Supplementary Note: Sequential Edits to a Nanobody Against the Plasmid Stabilization Protein ParE

Target, plasmid stabilization protein ParE from Bacteria: MAHIKLTRRANLDLVAIYDYSTEQWGEHVADEYINGLQNVLLLLQDNPKLLTYNPTISSRFQCFRHQKHWLICETIGDVIIVLTVLHTSMNLLENLKKYEPSLEQEAETLYKRLKN

Starting nanobody, numbered sequentially along its chain: QVQLVESGGGSVQAGGSLRLSCAASGQVSDDYKFGWFRQAPGKEREGVAALNSDFGMAYYADSVKGRFTVSLDNAKNTVYLQMNSLKPEDTALYYCAANKNWVPIKLLAKFARYWGQGTQVTVSA

Modelled complex:
Amino acid sequence: MAHIKLTRRANLDLVAIYDYSTEQWGEHVADEYINGLQNVLLLLQDNPKLLTYNPTISSRFQCFRHQKHWLICETIGDVIIVLTVLHTSMNLLENLKKYEPSLEQEAETLYKRLKN
Amino acid sequence: QVQLVESGGGSVQAGGSLRLSCAASGQVSDDYKFGWFRQAPGKEREGVAALNSDFGMAYYADSVKGRFTVSLDNAKNTVYLQMNSLKPEDTALYYCAANKNWVPIKLLAKFARYWGQGTQVTVSA
């Protein structure tokens, strides 16, 4: 069993997804979408091997798709760190290359806090 | 199985202070976010304050910003709500709630899994 942790960036991404979904489709749809993401996180907690590499998205980070979004993750020991949550319509390869240094720094910082 | 028990409620005159405690027990881990909620008679439950200790992030309702402070004592698994400059409109039953850190702090009310029984706060004019 793995421990799931979200970076500050991933947490803000979920809020943005909720706010956008509420604006477009109302609270009921947005609530259901967030519930679905929580169920995916529970699934990954129990089945960390479901995270895989997809070279068309990133050669550096693990990925898992939930509906219209990709969970971009890195596993360090028994901790799965969700780095960011990105919409499937984005140019993921280009965006993740651009953000890679800061995503790596956030993951390392969070992991060090968990081990202290 | 997480259990939450609130304490520290009571009666106070306007302008006074109270400190609420929420003791968490059971299978509690550092994976949890905690929040304070309140419900006045005839009103819907509303969020007051919430804390994500992983990032030191706190959320406060506009009506309590600058007056209330949420904090966590990890050693005691206890979340506190320091309430200063209390007003009669703060009178309510105050609840502690918790869920996994995966839930954005803004959304804790909708997705909280564990709730305490509540502690009454009464502020007289």

Every structure described here, and every gain, loss or absence of effect, is a computational estimate and not a measurement.

The first variant, I105L+F111K, edits two CDR3 residues of the starting nanobody. It ranks lower than the start, which remains the incumbent. I105L exchanges one greasy side chain for another, whereas F111K replaces an aromatic ring with a positive charge. Neither the start nor this variant has a modelled pose reliable enough to assign contacts, so the cause stays open.

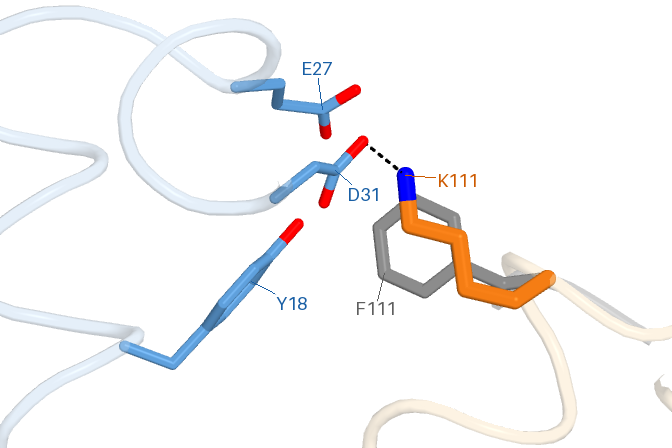
Close-up of F111K, with the old side chain gray, the new one orange and the target's Tyr18, Glu27 and Asp31 blue; the old binder is laid onto the new pose. Each close-up shows one of several predicted models, with close polar atoms joined by dashes; some don't hold up in repeat predictions, and the text doesn't count them.

K33R+F111L pairs an edit in CDR1 with one in CDR3. The predicted effect is neutral, and the incumbent stays. Arg33 keeps the positive charge of Lys33 and finds no lasting partner on the target. Leu111 lies against the target's Ile34, Asn35 and Gln38, and its backbone hydrogen-bonds to Gln38. A greasy residue at 111 plausibly suits Ile34, but the start offers no dependable contacts for comparison.

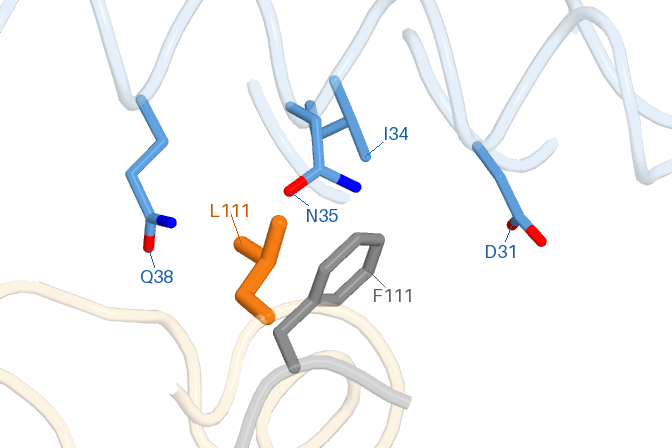
Close-up of F111L with the target's Asp31, Ile34, Asn35 and Gln38.

D30V+D54Y removes an acidic side chain from CDR1 and another from CDR2. By the model, this variant is less likely to bind than the incumbent, and it is set aside. Both edits discard negative charge, which could matter against a target surface containing Lys5 and Arg113. That remains an inference, since no contacts can be read with confidence before or after.

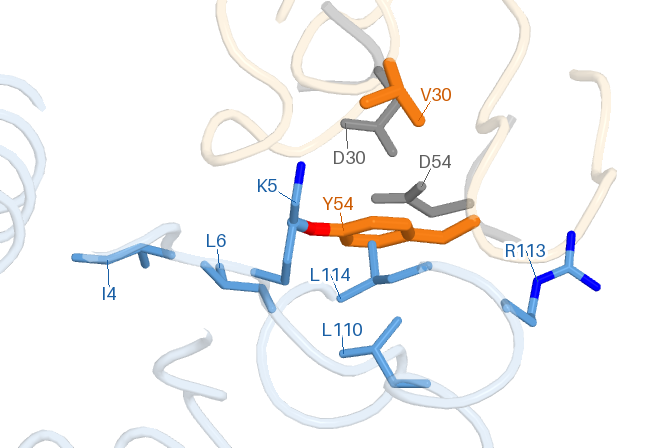
Close-up of D30V and D54Y with the target's Ile4, Lys5, Leu6, Leu110, Arg113 and Leu114.

N52T+P104F makes a small polar exchange in CDR2 and puts an aromatic ring in place of a proline in CDR3. It scores below the incumbent, which is retained. The pose is again too uncertain to show what either residue does, and the result cannot be divided between them.

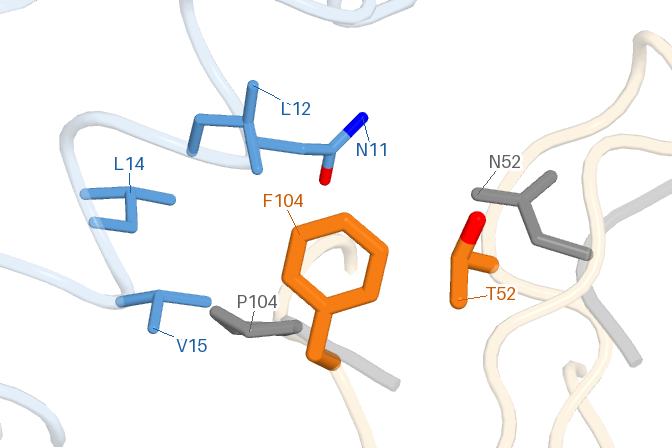
Close-up of N52T and P104F with the target's Asn11, Leu12, Leu14 and Val15.

M57D+W102F introduces an acid in CDR2 and a smaller aromatic ring in CDR3. This variant is predicted to boost binding and becomes the new incumbent. Asp57 forms a salt bridge with the target's Arg8, a natural pairing of opposite charges. Phe102 rests against Ile4, Gln38, Leu41 and Leu42, a largely greasy patch. Both contacts look favorable, but the edits arrive together and neither can claim the gain.

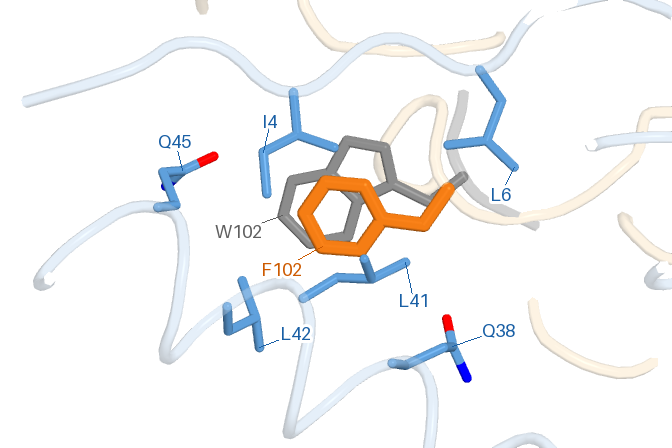
Close-up of W102F with the target's Ile4, Leu6, Gln38, Leu41, Leu42 and Gln45.

F102L+F111Y alters two aromatic positions in CDR3. The variant ranks lower, and the incumbent holds. Before the edits, Phe102 covers the target's Ile4, Gln38, Leu41 and Leu42, while Phe111 lies against Tyr18, Asp31, Ile34 and Asn35. Afterwards the pose is no longer dependable. Losing the ring at 102 or adding a polar hydroxyl at 111 may weaken these greasy contacts, though the pair does not show which matters.

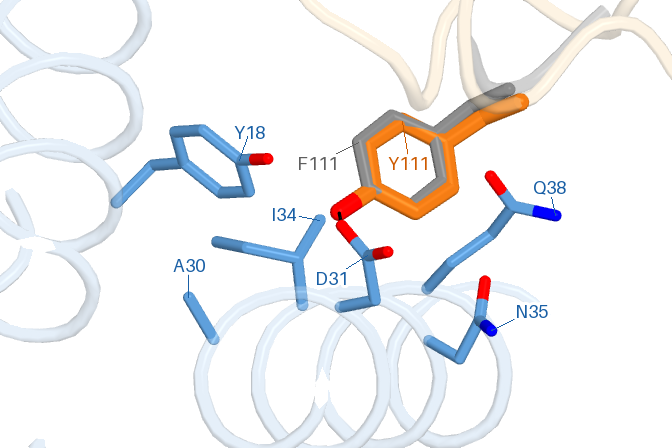
Close-up of F111Y with the target's Tyr18, Ala30, Asp31, Ile34, Asn35 and Gln38.

P104F+I105F places two neighboring aromatic rings in CDR3. The predicted effect is strongly positive, and this variant becomes the incumbent. Phe105 settles against the target's Val15, Tyr18 and Ile34, where Ile105 had no lasting contact. Phe104, by contrast, gives up the contacts that Pro104 made with Leu14 and Val15. Elsewhere, the binder's Asp30 gains a salt bridge with Lys5 and Asp31 a hydrogen bond to Gln45, while Lys33 comes uncomfortably near the equally positive Lys5. The larger greasy surface at 105 is a likely contributor, not an isolated cause.

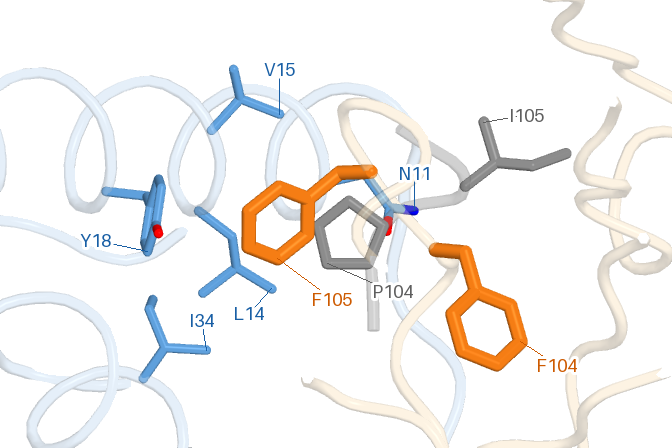
Close-up of P104F and I105F with the target's Asn11, Leu14, Val15, Tyr18 and Ile34.

D31Y+V103T changes an acid in CDR1 and a greasy residue in CDR3. By the model, the variant is far less likely to bind, so the incumbent is kept. Asp31 has a salt bridge with the target's Lys5, a hydrogen bond to Gln45 and contact with His3. Tyr31 still touches His3 and Lys5 but lacks the charge, a plausible reason for the drop. Position 103 only grazes Asn11 in either form.

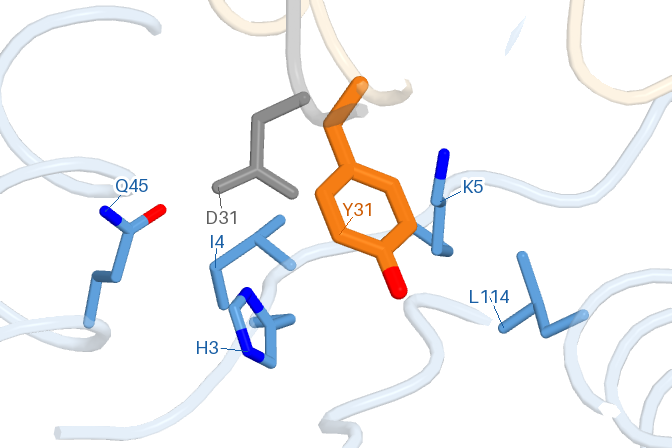
Close-up of D31Y with the target's His3, Ile4, Lys5, Gln45 and Leu114.

F102W+L108F enlarges two CDR3 side chains. It scores far below the incumbent and is not adopted. Phe102 sits among the target's Leu6, Leu14, Ile34, Leu37, Gln38 and Leu41. Trp102 gains hydrogen bonds to Asn11 and, through its backbone, to Gln38, but loses Ile34 and Leu37. Phe108 loses the contact Leu108 had with Tyr18. The whole pose shifts, and Asp30 and Asp31 lose polar links to Lys5 and Gln45. Extra bulk may disturb the fit, though the two edits cannot be separated.

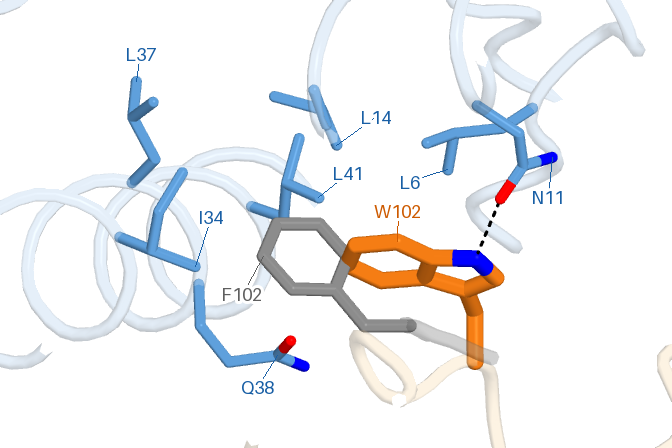
Close-up of F102W with the target's Leu6, Asn11, Leu14, Ile34, Leu37, Gln38 and Leu41.

L108K+K110S moves a positive charge two places along CDR3. The variant ranks higher and becomes the incumbent. Previously, Lys110 bridged to the target's Glu27 and Asp31 and hydrogen-bonded to Tyr18, while Leu108 only lay against Tyr18. Now Lys108 makes all of these contacts, and Ser110 adds a hydrogen bond to Asp31. Keeping a lysine opposite the two acids while gaining a small polar partner offers a reasonable explanation for the pair.

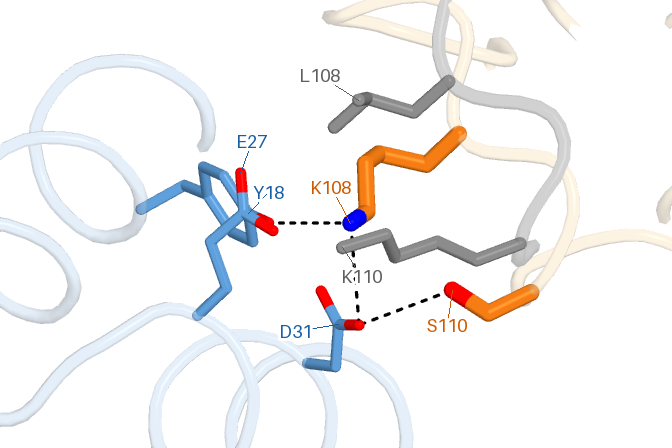
Close-up of L108K and K110S with the target's Tyr18, Glu27 and Asp31.

D54E+F105N lengthens an acid in CDR2 and replaces an aromatic ring in CDR3 with a polar amide. The predicted effect is strongly negative, leaving the incumbent in place. Asp54 has a salt bridge with the target's Lys5 and a backbone hydrogen bond to Arg113; Glu54 only brushes Leu110. Phe105 touches Leu14, Val15, Tyr18 and Ile34, whereas Asn105 retains Tyr18 alone. The pose shifts too. Loss of greasy contact at 105 is one plausible factor.

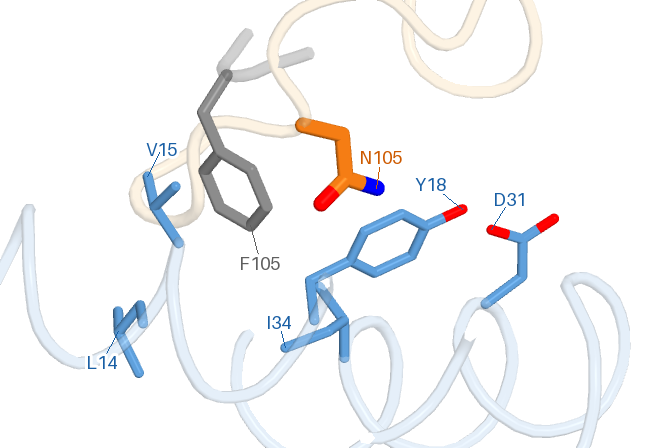
Close-up of F105N with the target's Leu14, Val15, Tyr18, Asp31 and Ile34.

F105N+L107R makes two CDR3 residues more polar. It is predicted to diminish binding by a large margin, and the incumbent stays. Asn105 has only light contact with the target's Val15, Tyr18 and Asp19, a poor substitute for the broad greasy contact of Phe105. Position 107 has no lasting target contact as leucine or arginine, so any effect of L107R is not visible at the interface.

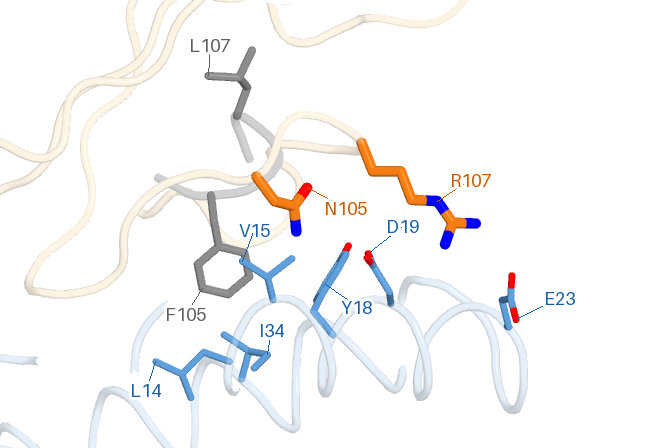
Close-up of F105N and L107R with the target's Leu14, Val15, Tyr18, Asp19, Glu23 and Ile34.

D54E+L107R joins the longer CDR2 acid to the arginine in CDR3. This variant ranks far lower than the incumbent and is dropped. Glu54 keeps the salt bridge with the target's Lys5 but loses the backbone hydrogen bond to Arg113. The pose shifts, and Asp31 loses its hydrogen bonds to His3 and Gln45. The longer side chain may suit this spot less well even with its charge unchanged; Arg107 again makes no lasting contact.

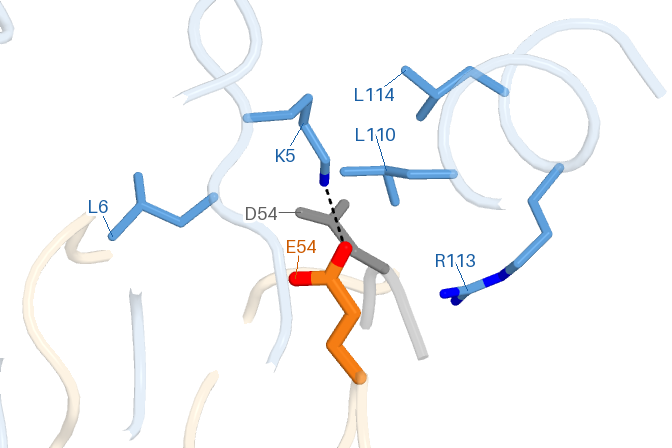
Close-up of D54E with the target's Lys5, Leu6, Leu110, Arg113 and Leu114.

D54E+K106V combines the same CDR2 edit with the loss of a lysine from CDR3. By the model, it is much less likely to bind, and the incumbent remains. Glu54 again holds Lys5 but not Arg113. Lys106 lies against the target's Tyr18 and bridges to Asp19; Val106 keeps Tyr18 and adds Ile34, but cannot pair with the acid. That lost charge pairing is a plausible cost, alongside a shifted pose in which Asp30 lets go of Lys5.

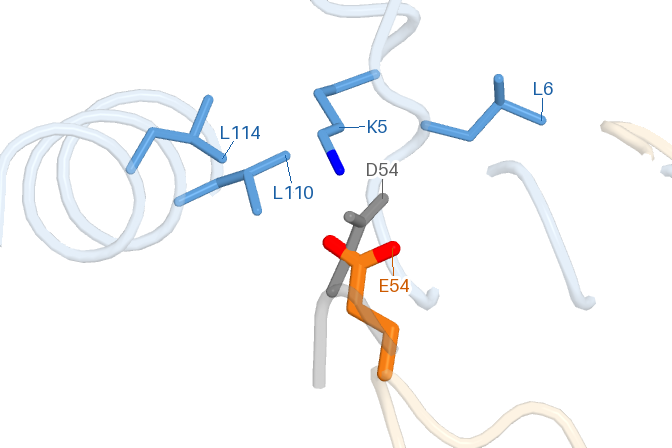
Close-up of D54E with the target's Lys5, Leu6, Leu110 and Leu114.

V103S+L107R edits two CDR3 positions with little or no target contact. It nevertheless scores far below the incumbent, which is kept. Ser103 even gains a backbone hydrogen bond to the target's Asn11, and Arg107 remains without a lasting partner. Some neighboring contacts disappear, including that of Phe105 with Leu14 and the backbone hydrogen bond from Lys100 to Gln38. These changes do not fully explain so large a drop.

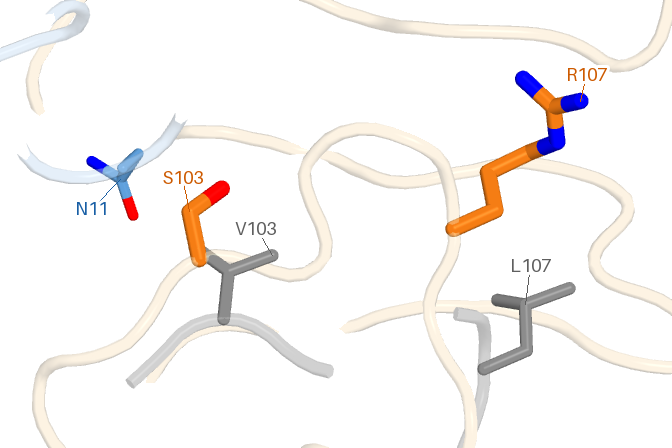
Close-up of V103S and L107R with the target's Asn11.

F105N+K106V removes an aromatic ring and the adjacent positive charge from CDR3. The predicted effect is strongly negative, and the incumbent is unchanged. Asn105 retains only the target's Val15 from the former set of Leu14, Val15, Tyr18 and Ile34. Val106 still lies against Tyr18 but loses the salt bridge with Asp19. Reduced greasy contact and a missing charge pair both fit the result, without showing their separate shares.

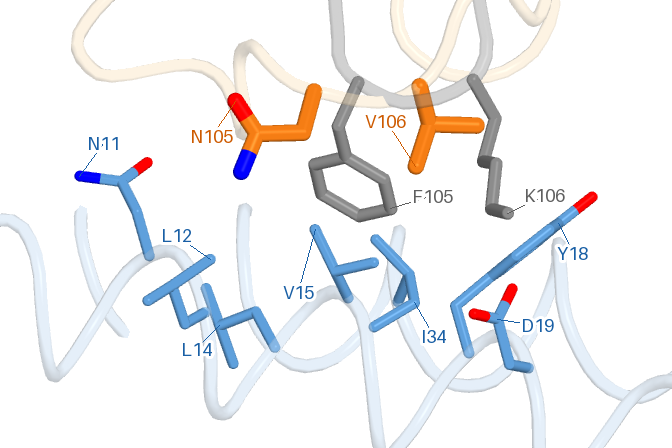
Close-up of F105N and K106V with the target's Asn11, Leu12, Leu14, Val15, Tyr18, Asp19 and Ile34.

N99S+K100T shortens two polar side chains near the start of CDR3. It is predicted to diminish binding greatly, so the incumbent is retained. Ser99 loses the slight contact Asn99 had with the target's Gln38. Thr100 keeps the backbone hydrogen bond to Gln38 but no longer reaches Leu42, perhaps because it is shorter. Asp31 also loses its hydrogen bonds to His3 and Gln45. The local losses are modest beside the size of the predicted drop.

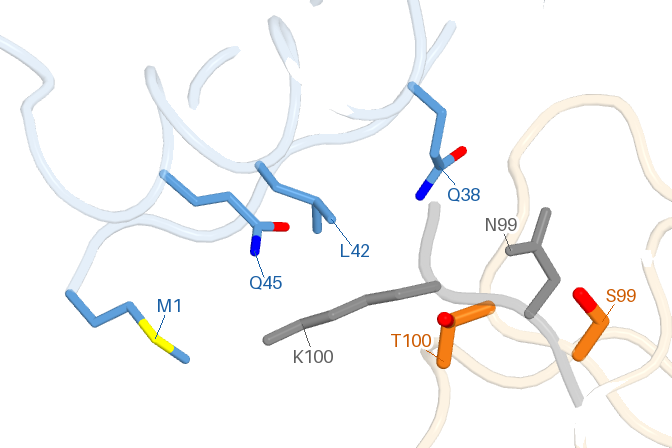
Close-up of N99S and K100T with the target's Met1, Gln38, Leu42 and Gln45.

The overall best is therefore the variant that introduced L108K+K110S, which also carries M57D+W102F and P104F+I105F. It ranks far above the starting nanobody, and its modelled interface is confident.

Best design: QVQLVESGGGSVQAGGSLRLSCAASGQVSDDYKFGWFRQAPGKEREGVAALNSDFGDAYYADSVKGRFTVSLDNAKNTVYLQMNSLKPEDTALYYCAANKNFVFFKLKASFARYWGQGTQVTVSA

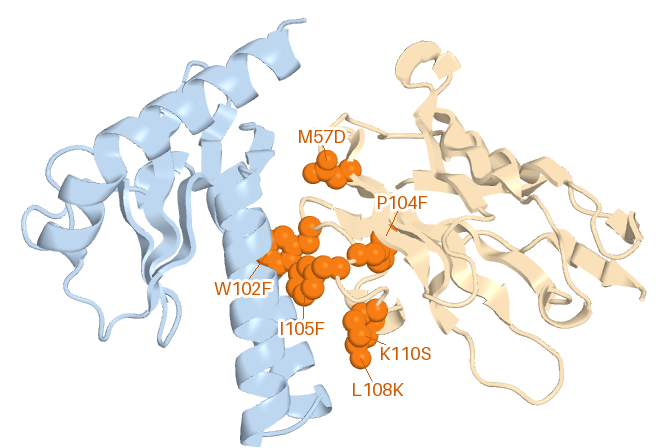
The whole final complex, with the target pale blue, the binder pale orange and the side chains that differ from the start shown as orange spheres.

Taken together, the predictions favor a binder that meets this ParE surface with acids on one side and aromatic rings flanked by lysines on the other. In CDR1 and CDR2, Asp30, Asp31, Asp54 and Asp57 face a region containing the target's Lys5, Arg8 and Arg113. Short acids look best here: variants with Tyr31 or Glu54 rank far lower, though always alongside a second edit. Phe55 touches Thr7, Arg8, Leu110 and Arg113 but is never varied. Lys33 sits near Lys5, an apparent charge mismatch that K33R does not test because it keeps the charge.

In CDR3, the predictions favor phenylalanine at 102 and 105, against the greasy faces of the target's helices. Variants with leucine or tryptophan at 102 rank lower, as does every variant with asparagine at 105. Phenylalanine also serves at 111; leucine there accompanies a neutral result, and lysine or tyrosine a worse one. Lysines at 106 and 108 suit the acids Asp19, Glu27 and Asp31, with a small polar serine at 110.

The edits to avoid are those that strip acids from the Lys5 side, put a polar amide at 105 or remove the charge at 106. Caution also applies at 99, 100, 103 and 107, where edits accompany large predicted losses that the contacts explain poorly. Because every variant changes two residues, these lessons describe consistent patterns, not the proven effect of any single edit.